Engineer: The target is a pectinesterase inhibitor domain-containing protein from rosids: MATTVLKNATDNLNYIEGLIKQTPDPQQERALADCAELYIPVVKYVLPQAIEALSRGHYGFAKYNIADVGKQADNCEKGFSGSSAKSPLTDRNKLVRNLSDIVVAIINVLVKG

The starting antibody Fv, with its heavy (H:) and light (L:) chains each numbered sequentially, is: VH: QVQLVQSGAEVKKPGSSVKVSCKASGGSIIDISISWVRQAPGQGLEWMGWIIPYFDSTNYAQKFQGRVIITADESSNTAYMELNSLKSEDTAVYYCAKRGSPSGGGGSPESPDGFDIWGQGTMVTVSS VL: DIVLTQTPLSLPVSLGDQASISCRSSQSLLDSNGNNYLHWYLQKPGQSPKLLIYKASNRFSGVPDRFSGSGSGTDFTLKISRVEAEDLGVYFCSQTFDLKNITFGAGTKLELK

Predicted starting complex, target first:
């Protein structure tokens, strides 16, 4: 499940790259650039470290990092709230948030027994 | 905290090219956006372009389109700016600079957008 | 291109004076959520520029509270309540409203009279 979060976060980065090249709207371009800066550490460091931690049974560390992924997806989406144009990432951000929440819930069940 | 350290001063002839390096430390170059800004002696600041190294995606100011090439290399943790067909008016200090990162929290991401970290500058002199 | 016009170009002061520097934009830098994408930098002799104020009124980390920014849309002001020797240098405004074409004002030299 954590590798599914990583795949979707990576897909979102690739999608953001395409949109930045195409959008003429400065407010949209800014929000997309901000989202790239939020998702890059998630894909490069946060999720790989969480996946490593899960493989070693370090569930507290993994849970903290995966919850952070959900927060970054929310922060990306919130960056569009001041734009006159609709967020192009709403469904993609929701999916990353929801998958992150599912993984956190699974970890909570594993820890409690 | 990322630090940016640039290559040393260069003296070039008109018609030649220069390639200035900007090495990141304390962080990875692919995690940030890098701009190049120049300043002719006694003059103001002039933005040349930027790169998002993770995407290898660039934008150039219209004035430099066709003469400037901005690249980044993850393995050396270094960004580069190459300026071609040099003229005497290209004599300037060339800076690399990082765009401010979004700040986290319970709300929307907050980016300073300003250049929060600058390299020390590289003097390029173009003379015959 | 968004043109930024700074006034004055030279500002002679005595230590302890108040100082005020204006930056006027050829078009509005205000987005629909109330952010102004106008920033102020100080460049001391022989040094790189340093960020002072971002988004018109926010002091960057480590910047003394004697510096304040104000304004919105097209008209912006940087104020120094009590000039100290370390404040001498050239002040630049810059806009990032258009991330594909970032521009700077010509600069204002703050110098002892």
């Amino acid at each position: 499940m954590a590798t599914t979060v990583l795949k979707n976060a990576t897909d979102n980065l690739n999608y953001i790259e395409g949109l930045i090249k195409q959008t003429p709207d400065p407010q949209q371009e800014r929000a997309l650039a901000d989202c790239a800066e939020l998702y890059i550490p998630v894909v490069k460091y946060v999720l790989p470290q969480a996946i490593e931690a899960l493989s070693r049974g370090h569930y507290g560390f993994a849970k903290y990092n995966i919850a952070d992924v959900g927060k970054q997806a929310d922060n990306c989406e919130k960056g569009f709230s001041g734009s006159s144009a609709k967020s192009p990432l709403t469904d993609r951000n929701k999916l990353v948030r929801n998958l992150s929440d599912i993984v956190v819930a699974i970890i909570n069940v594993l820890v409690k027994g | 905290q990322v630090q940016l350290v640039q290559s040393g001063a260069e003296v070039k002839k008109p018609g030649s090219s220069v390639k200035v390096s900007c090495k990141a430390s304390g962080g990875s170059i692919i995690d940030i956006s890098i701009s190049w800004v120049r300043q002719a002696p006694g003059q103001g600041l002039e933005w040349m372009g930027w790169i998002i190294p993770y995407f290898d995606s660039t934008n150039y100011a219209q004035k430099f389109q066709g003469r400037v090439i901005i690249t980044a290399d993850e393995s050396s943790n270094t960004a580069y700016m190459e300026l071609n067909s040099l003229k005497s008016e290209d004599t300037a200090v060339y800076y690399c600079a990082k765009r401010g990162s979004p700040s986290g929290g319970g709300g929307s991401p907050e980016s300073p957008d300003g250049f929060d970290i600058w390299g020390q500058g590289t003097m390029v002199t173009v003379s015959s | 291109d968004i043109v930024l016009t700074q006034t004055p170009l030279s500002l002679p002061v005595s230590l302890g004076d108040q100082a005020s520097i204006s930056c006027r934009s050829s078009q509005s830098l205000l987005d629909s959520n109330g952010n102004n994408y106008l920033h102020w930098y100080l460049q001391k002799p022989g040094q790189s520029p340093k960020l002072l104020i971002y988004k018109a009124s926010n002091r960057f980390s480590g910047v003394p509270d004697r510096f304040s920014g104000s304004g919105s849309g097209t008209d912006f002001t940087l104020k120094i309540s009590r000039v100290e020797a370390e404040d001498l240098g050239v002040y630049f405004c810059s806009q990032t409203f258009d991330l594909k074409n970032i521009t700077f004002g010509a600069g204002t030299k703050l110098e002892l009279k």

Analyst: Every structure and binding outcome here is computed, not measured.

Engineer: What does H:Arg99 to Gly do? This CDR-H3 arginine forms salt bridges with the target's Asp34 and Glu37, though it sits near the like-charged Arg30.

Analyst: The design is predicted to bind far worse, and no reliable pose emerges. Glycine leaves the acidic pair without its partner, which probably removes an anchor.

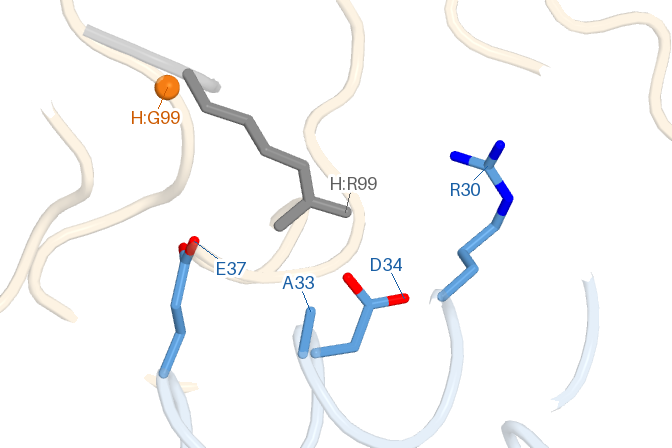
H:Arg99 to Gly overlaid on the earlier pose near Arg30, Asp34 and Glu37, with the old side chain gray, the new residue orange and the target blue. These views use one predicted model apiece and draw its polar contacts as dashes; the discussion ignores those that don't recur across predictions.

Engineer: And H:Gly107 to Tyr with H:Asp113 to Pro, both in CDR-H3? The glycine grazes Asn75, and the aspartate pairs with Arg30 while lying near Asp34.

Analyst: Predicted binding is far worse, again without a dependable pose. Added bulk, a stiffer backbone or the lost salt bridge could each be responsible.

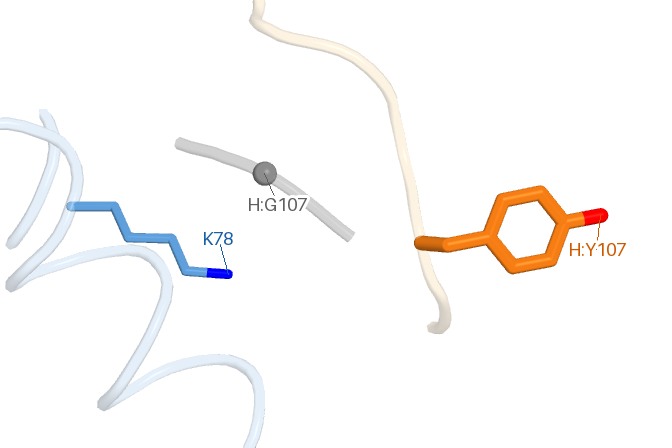
H:Gly107 to Tyr overlaid on the earlier pose, with the target's Lys78.

Engineer: How about H:Ser57 to Thr in CDR-H2 with L:Tyr37 to Gln in CDR-L1? The serine just reaches Lys21, and the tyrosine rests against Arg30.

Analyst: This design is predicted to bind better and becomes the baseline. H:Thr57 nestles against Lys21, L:Gln37 keeps the Arg30 contact, and nearby light-chain residues gain hydrogen bonds to Gln27 and Gly79. Threonine's extra methyl may help, but neither substitution is isolated.

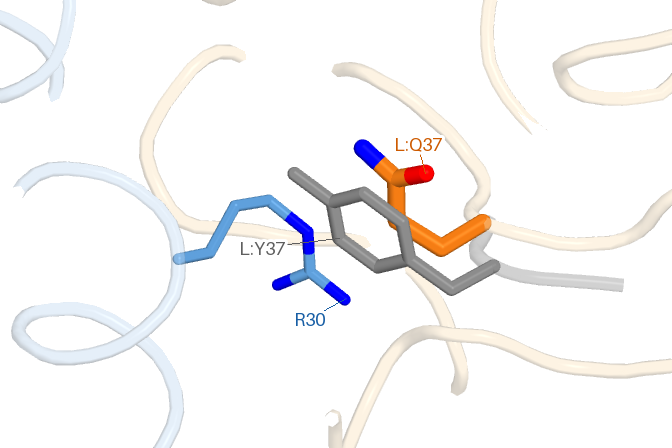
L:Tyr37 to Gln beside the target's Arg30.

Engineer: What about H:Ser103 to Tyr, where the CDR-H3 serine has no lasting target contact?

Analyst: Predicted binding is about the same, so the baseline stays. The tyrosine finds no steady partner either. Elsewhere, L:Asp31 gains a salt bridge to Arg30 while H:Ser101 loses a hydrogen bond to Glu37.

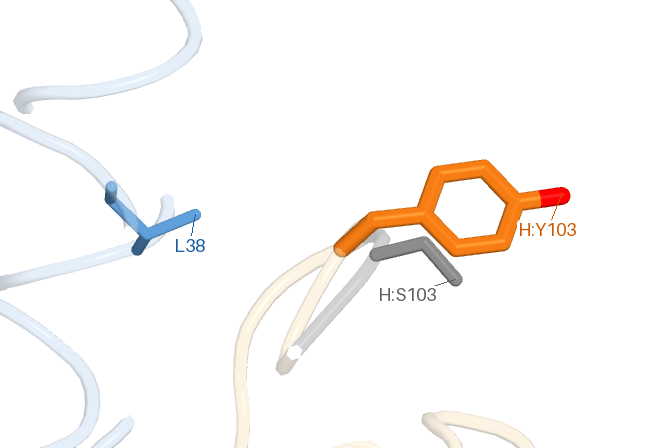
H:Ser103 to Tyr, shown with the target's Leu38.

Engineer: Take L:Ser32 to His with L:Leu99 to Pro. The serine makes a backbone hydrogen bond to Gln27 and touches Gly82, while the CDR-L3 leucine leans on Arg30.

Analyst: The pair is predicted to bind worse. The histidine keeps the Gln27 bond but leaves Gly82, and the proline meets Pro26 instead of Arg30. Either lost contact might matter.

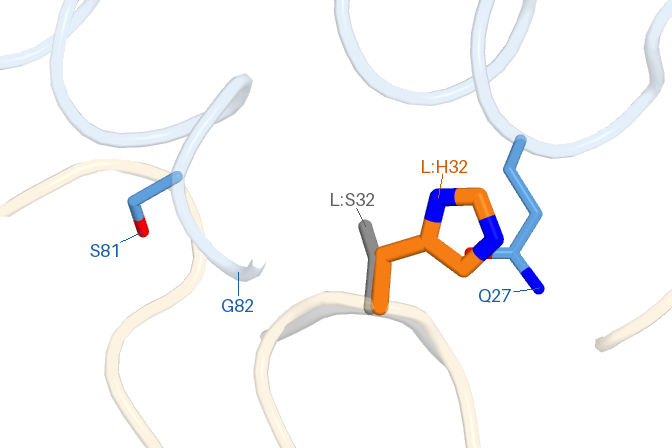
L:Ser32 to His with the target's Gln27, Ser81 and Gly82.

Engineer: What of H:Ser33 to Ile with L:Gln37 to Tyr? The CDR-H1 serine hydrogen-bonds to Glu37, and the glutamine lies against Arg30.

Analyst: The design is predicted to bind better, and both substitutions carry forward, restoring the original tyrosine. H:Ile33 presses against Glu37 and L:Tyr37 against Arg30. H:Ile52 now reaches Ile20, and L:Asp31 pairs with Arg30. Broader nonpolar contact may outweigh the lost hydrogen bond, though the credit cannot be divided.

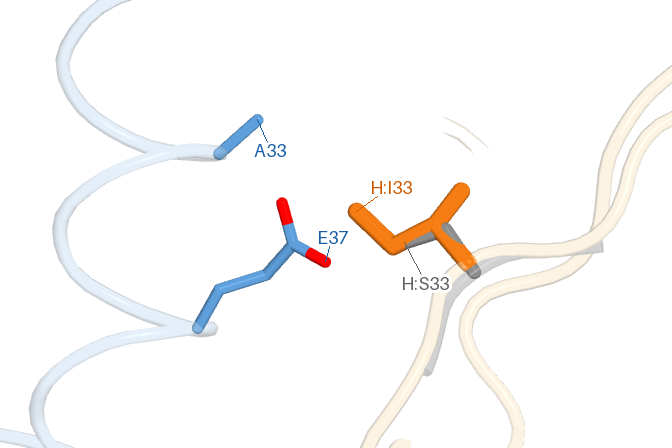
H:Ser33 to Ile near the target's Ala33 and Glu37.

Engineer: And H:Ile30 to Thr? This CDR-H1 isoleucine sits against Lys44.

Analyst: It is predicted to bind better, giving a new baseline. The threonine hydrogen-bonds to Lys44, so a hydroxyl appears to suit the lysine's charged tip better than hydrocarbon does. H:Tyr54 also gains contact with Lys44 and H:Phe55 with Ile20, although framework H:Glu74 loses its salt bridge to Lys44.

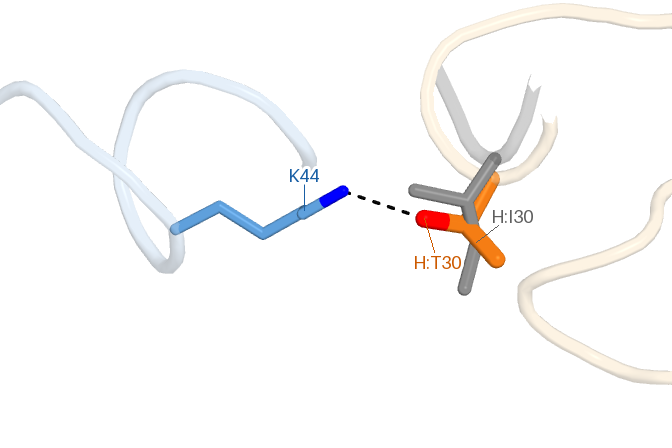
H:Ile30 to Thr beside the target's Lys44.

Engineer: What happens with H:Phe55 to Lys? The CDR-H2 ring contacts Leu13, Ile16, Glu17, Ile20 and Ala36.

Analyst: The prediction is far worse binding. Of those partners, the lysine keeps only Glu17. The patch is mostly hydrophobic, and a flexible, charged chain probably cannot cover it as a ring does.

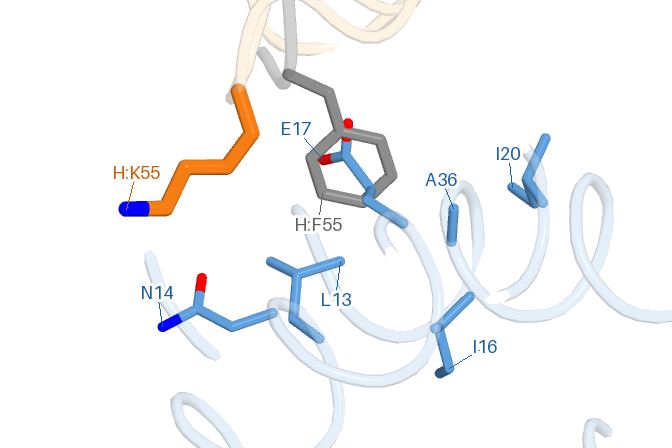
H:Phe55 to Lys among the target's Leu13, Ile16, Glu17, Ile20 and Ala36.

Engineer: Consider H:Arg99 to Ile with H:Gly106 to Ala. The arginine bridges Asp34 and Glu37, while the CDR-H3 glycine has no consistent partner.

Analyst: This design is predicted to bind far worse. The alanine touches Asp34, but the isoleucine holds no stable contact. Losing the salt bridges is the likely cause, as with glycine at H:99.

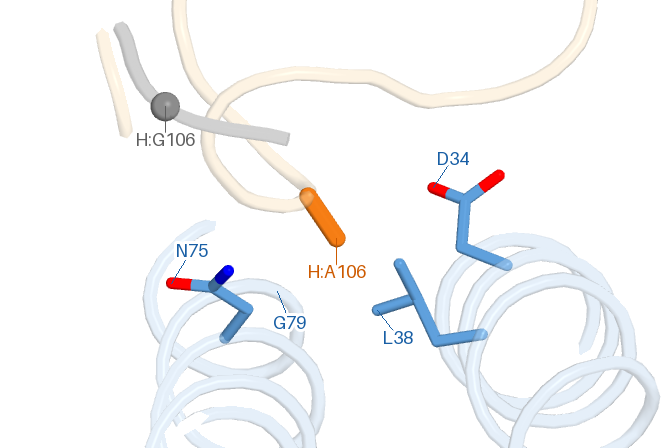
H:Gly106 to Ala, with the old binder overlaid on the new pose near the target's Asp34, Leu38, Asn75 and Gly79.

Engineer: How about H:Phe55 to Tyr with L:Asp98 to Arg? The phenylalanine covers the Leu13 patch, and the CDR-L3 aspartate brushes Pro26 and Arg30.

Analyst: Predicted binding hardly changes, and the baseline stands. The tyrosine keeps Leu13, Glu17 and Ala36 and hydrogen-bonds to the Leu13 backbone, but loses Ile16 and Ile20. The arginine lies against Pro26. Keeping a ring seems to preserve much of what lysine loses.

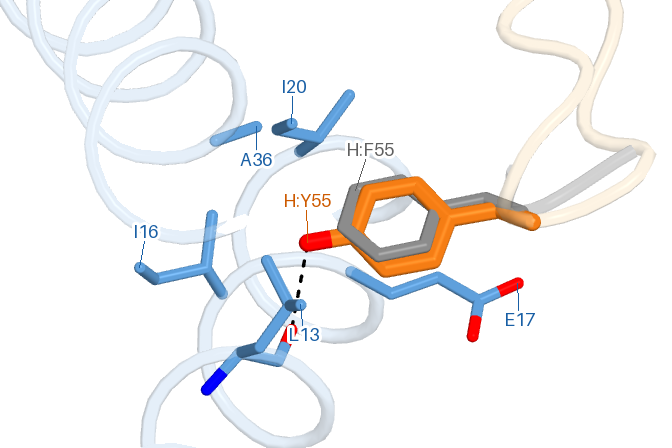
H:Phe55 to Tyr with the target's Leu13, Ile16, Glu17, Ile20 and Ala36.

Engineer: And L:Asn33 to Leu with L:Phe97 to Pro? The asparagine hydrogen-bonds to the Gly79 backbone. The phenylalanine rests on Arg30 and bonds to it through its own backbone.

Analyst: Together they are predicted to bind worse. The leucine sits against Ser81 and Gly82, the proline only skims Pro26 and Arg30, and L:Asp31 loses its salt bridge. Both original hydrogen bonds disappear, which may explain the decline.

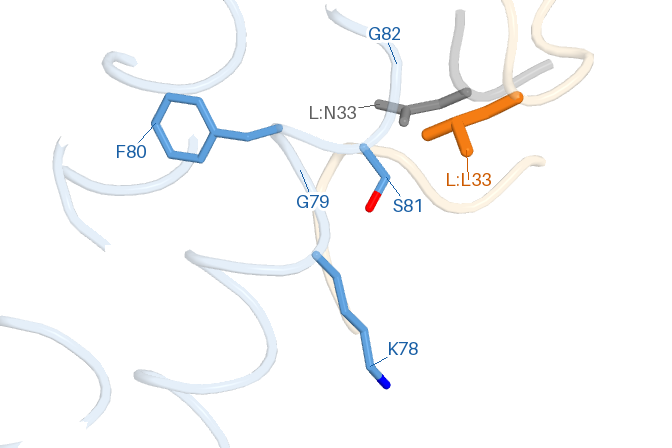
L:Asn33 to Leu beside the target's Lys78 through Gly82.

Engineer: What about H:Ser101 to Lys with L:Lys100 to Met? The serine touches Glu37, and the CDR-L3 lysine forms a salt bridge with Glu29.

Analyst: The design is predicted to bind about as well, so neither is kept. H:Lys101 only grazes Glu37 and Pro41, while L:Met100 lies along Pro24, Pro26 and Glu29. That nonpolar contact may make up for the salt bridge.

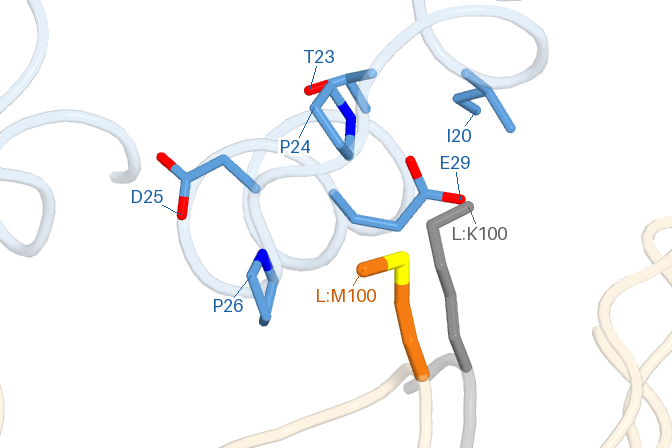
L:Lys100 to Met near the target's Pro24, Pro26 and Glu29.

Engineer: And H:Gly105 to Ser, at a CDR-H3 position with no persistent target contact?

Analyst: Predicted binding is essentially unchanged, as is the baseline. The serine makes only glancing contact with Asp68 and Gln72, probably too little to matter.

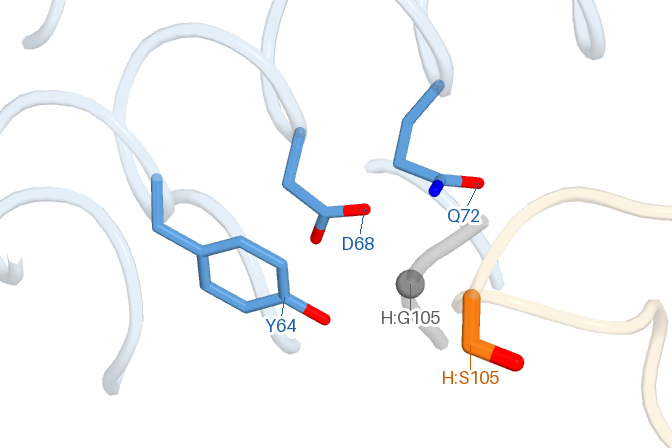
H:Gly105 to Ser with the target's Tyr64, Asp68 and Gln72.

Engineer: Take H:Arg99 to Asp with L:Asp31 to Asn. The arginine pairs with Asp34 and Glu37, and the CDR-L1 aspartate touches Gln27 and pairs with Arg30.

Analyst: Far worse binding is predicted. H:Asp99 puts a negative charge beside Glu37, and L:Asn31 still touches Gln27 and Arg30 but has no salt bridge. Removing the arginine is probably enough to explain the drop, and repulsion may add to it.

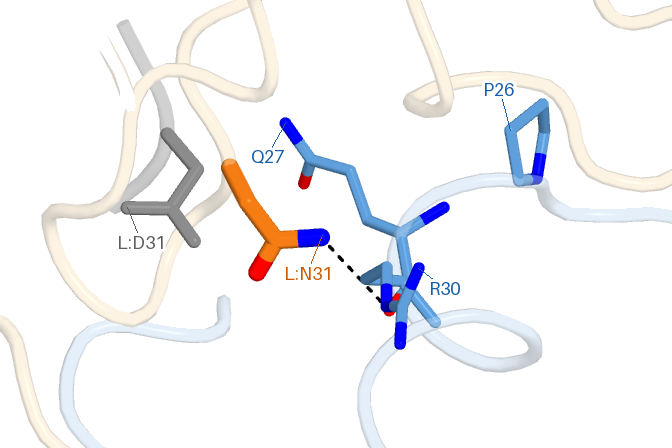
L:Asp31 to Asn near the target's Pro26, Gln27 and Arg30.

Engineer: What does L:Leu99 to Trp do? The leucine lies against Glu29 and Arg30.

Analyst: The design is predicted to bind about the same and is not adopted. Tryptophan keeps both contacts and reaches Ala33, but L:Asp31 loses its salt bridge and L:Ser32 a hydrogen bond to Gln27. The gains and losses may cancel.

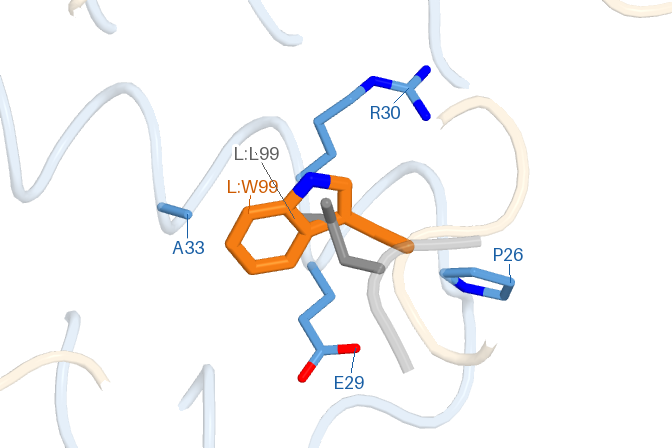
L:Leu99 to Trp with the target's Pro26, Glu29, Arg30 and Ala33.

Engineer: Which design comes out best overall?

Analyst: The one carrying H:Ile30 to Thr, H:Ser33 to Ile and H:Ser57 to Thr, with the original light chain. It is predicted to bind far better than the start, with a confidently modelled interface: VH: QVQLVQSGAEVKKPGSSVKVSCKASGGSITDIIISWVRQAPGQGLEWMGWIIPYFDTTNYAQKFQGRVIITADESSNTAYMELNSLKSEDTAVYYCAKRGSPSGGGGSPESPDGFDIWGQGTMVTVSS VL: DIVLTQTPLSLPVSLGDQASISCRSSQSLLDSNGNNYLHWYLQKPGQSPKLLIYKASNRFSGVPDRFSGSGSGTDFTLKISRVEAEDLGVYFCSQTFDLKNITFGAGTKLELK

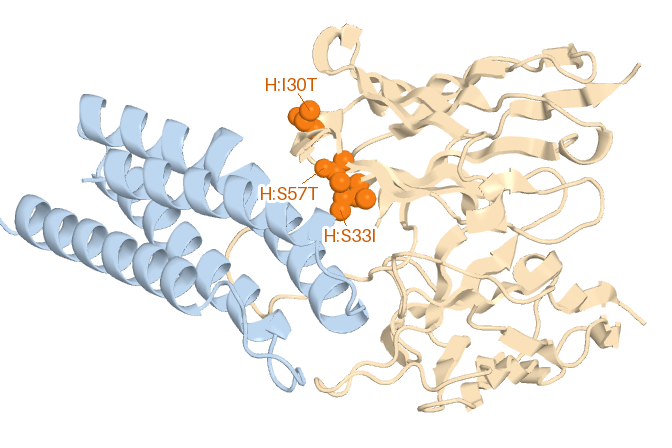
The final complex, with the target pale blue, the binder pale orange and side chains that differ from the start as orange spheres.

Engineer: So what does this target want from a binder?

Analyst: The predictions favor arginine at H:99 against Asp34 and Glu37, an aromatic ring at H:55 over the Leu13 patch, and a hydroxyl at H:30 for Lys44. Isoleucine at H:33 against Glu37 and threonine at H:57 against Lys21 also look useful, though each arrives with another substitution.

On the light chain, they favor keeping L:Asp31, L:Tyr37, L:Phe97 and a sizeable hydrophobic residue at L:99 around Arg30, with small polar residues at L:32 and L:33 for hydrogen bonds. H:103 and H:105 tolerate the substitutions tried, without predicted gain.

They argue against replacing H:Arg99 or putting lysine at H:55. Prolines at H:113, L:97 and L:99 also warrant caution, since each appears in a design predicted to bind worse, though never alone.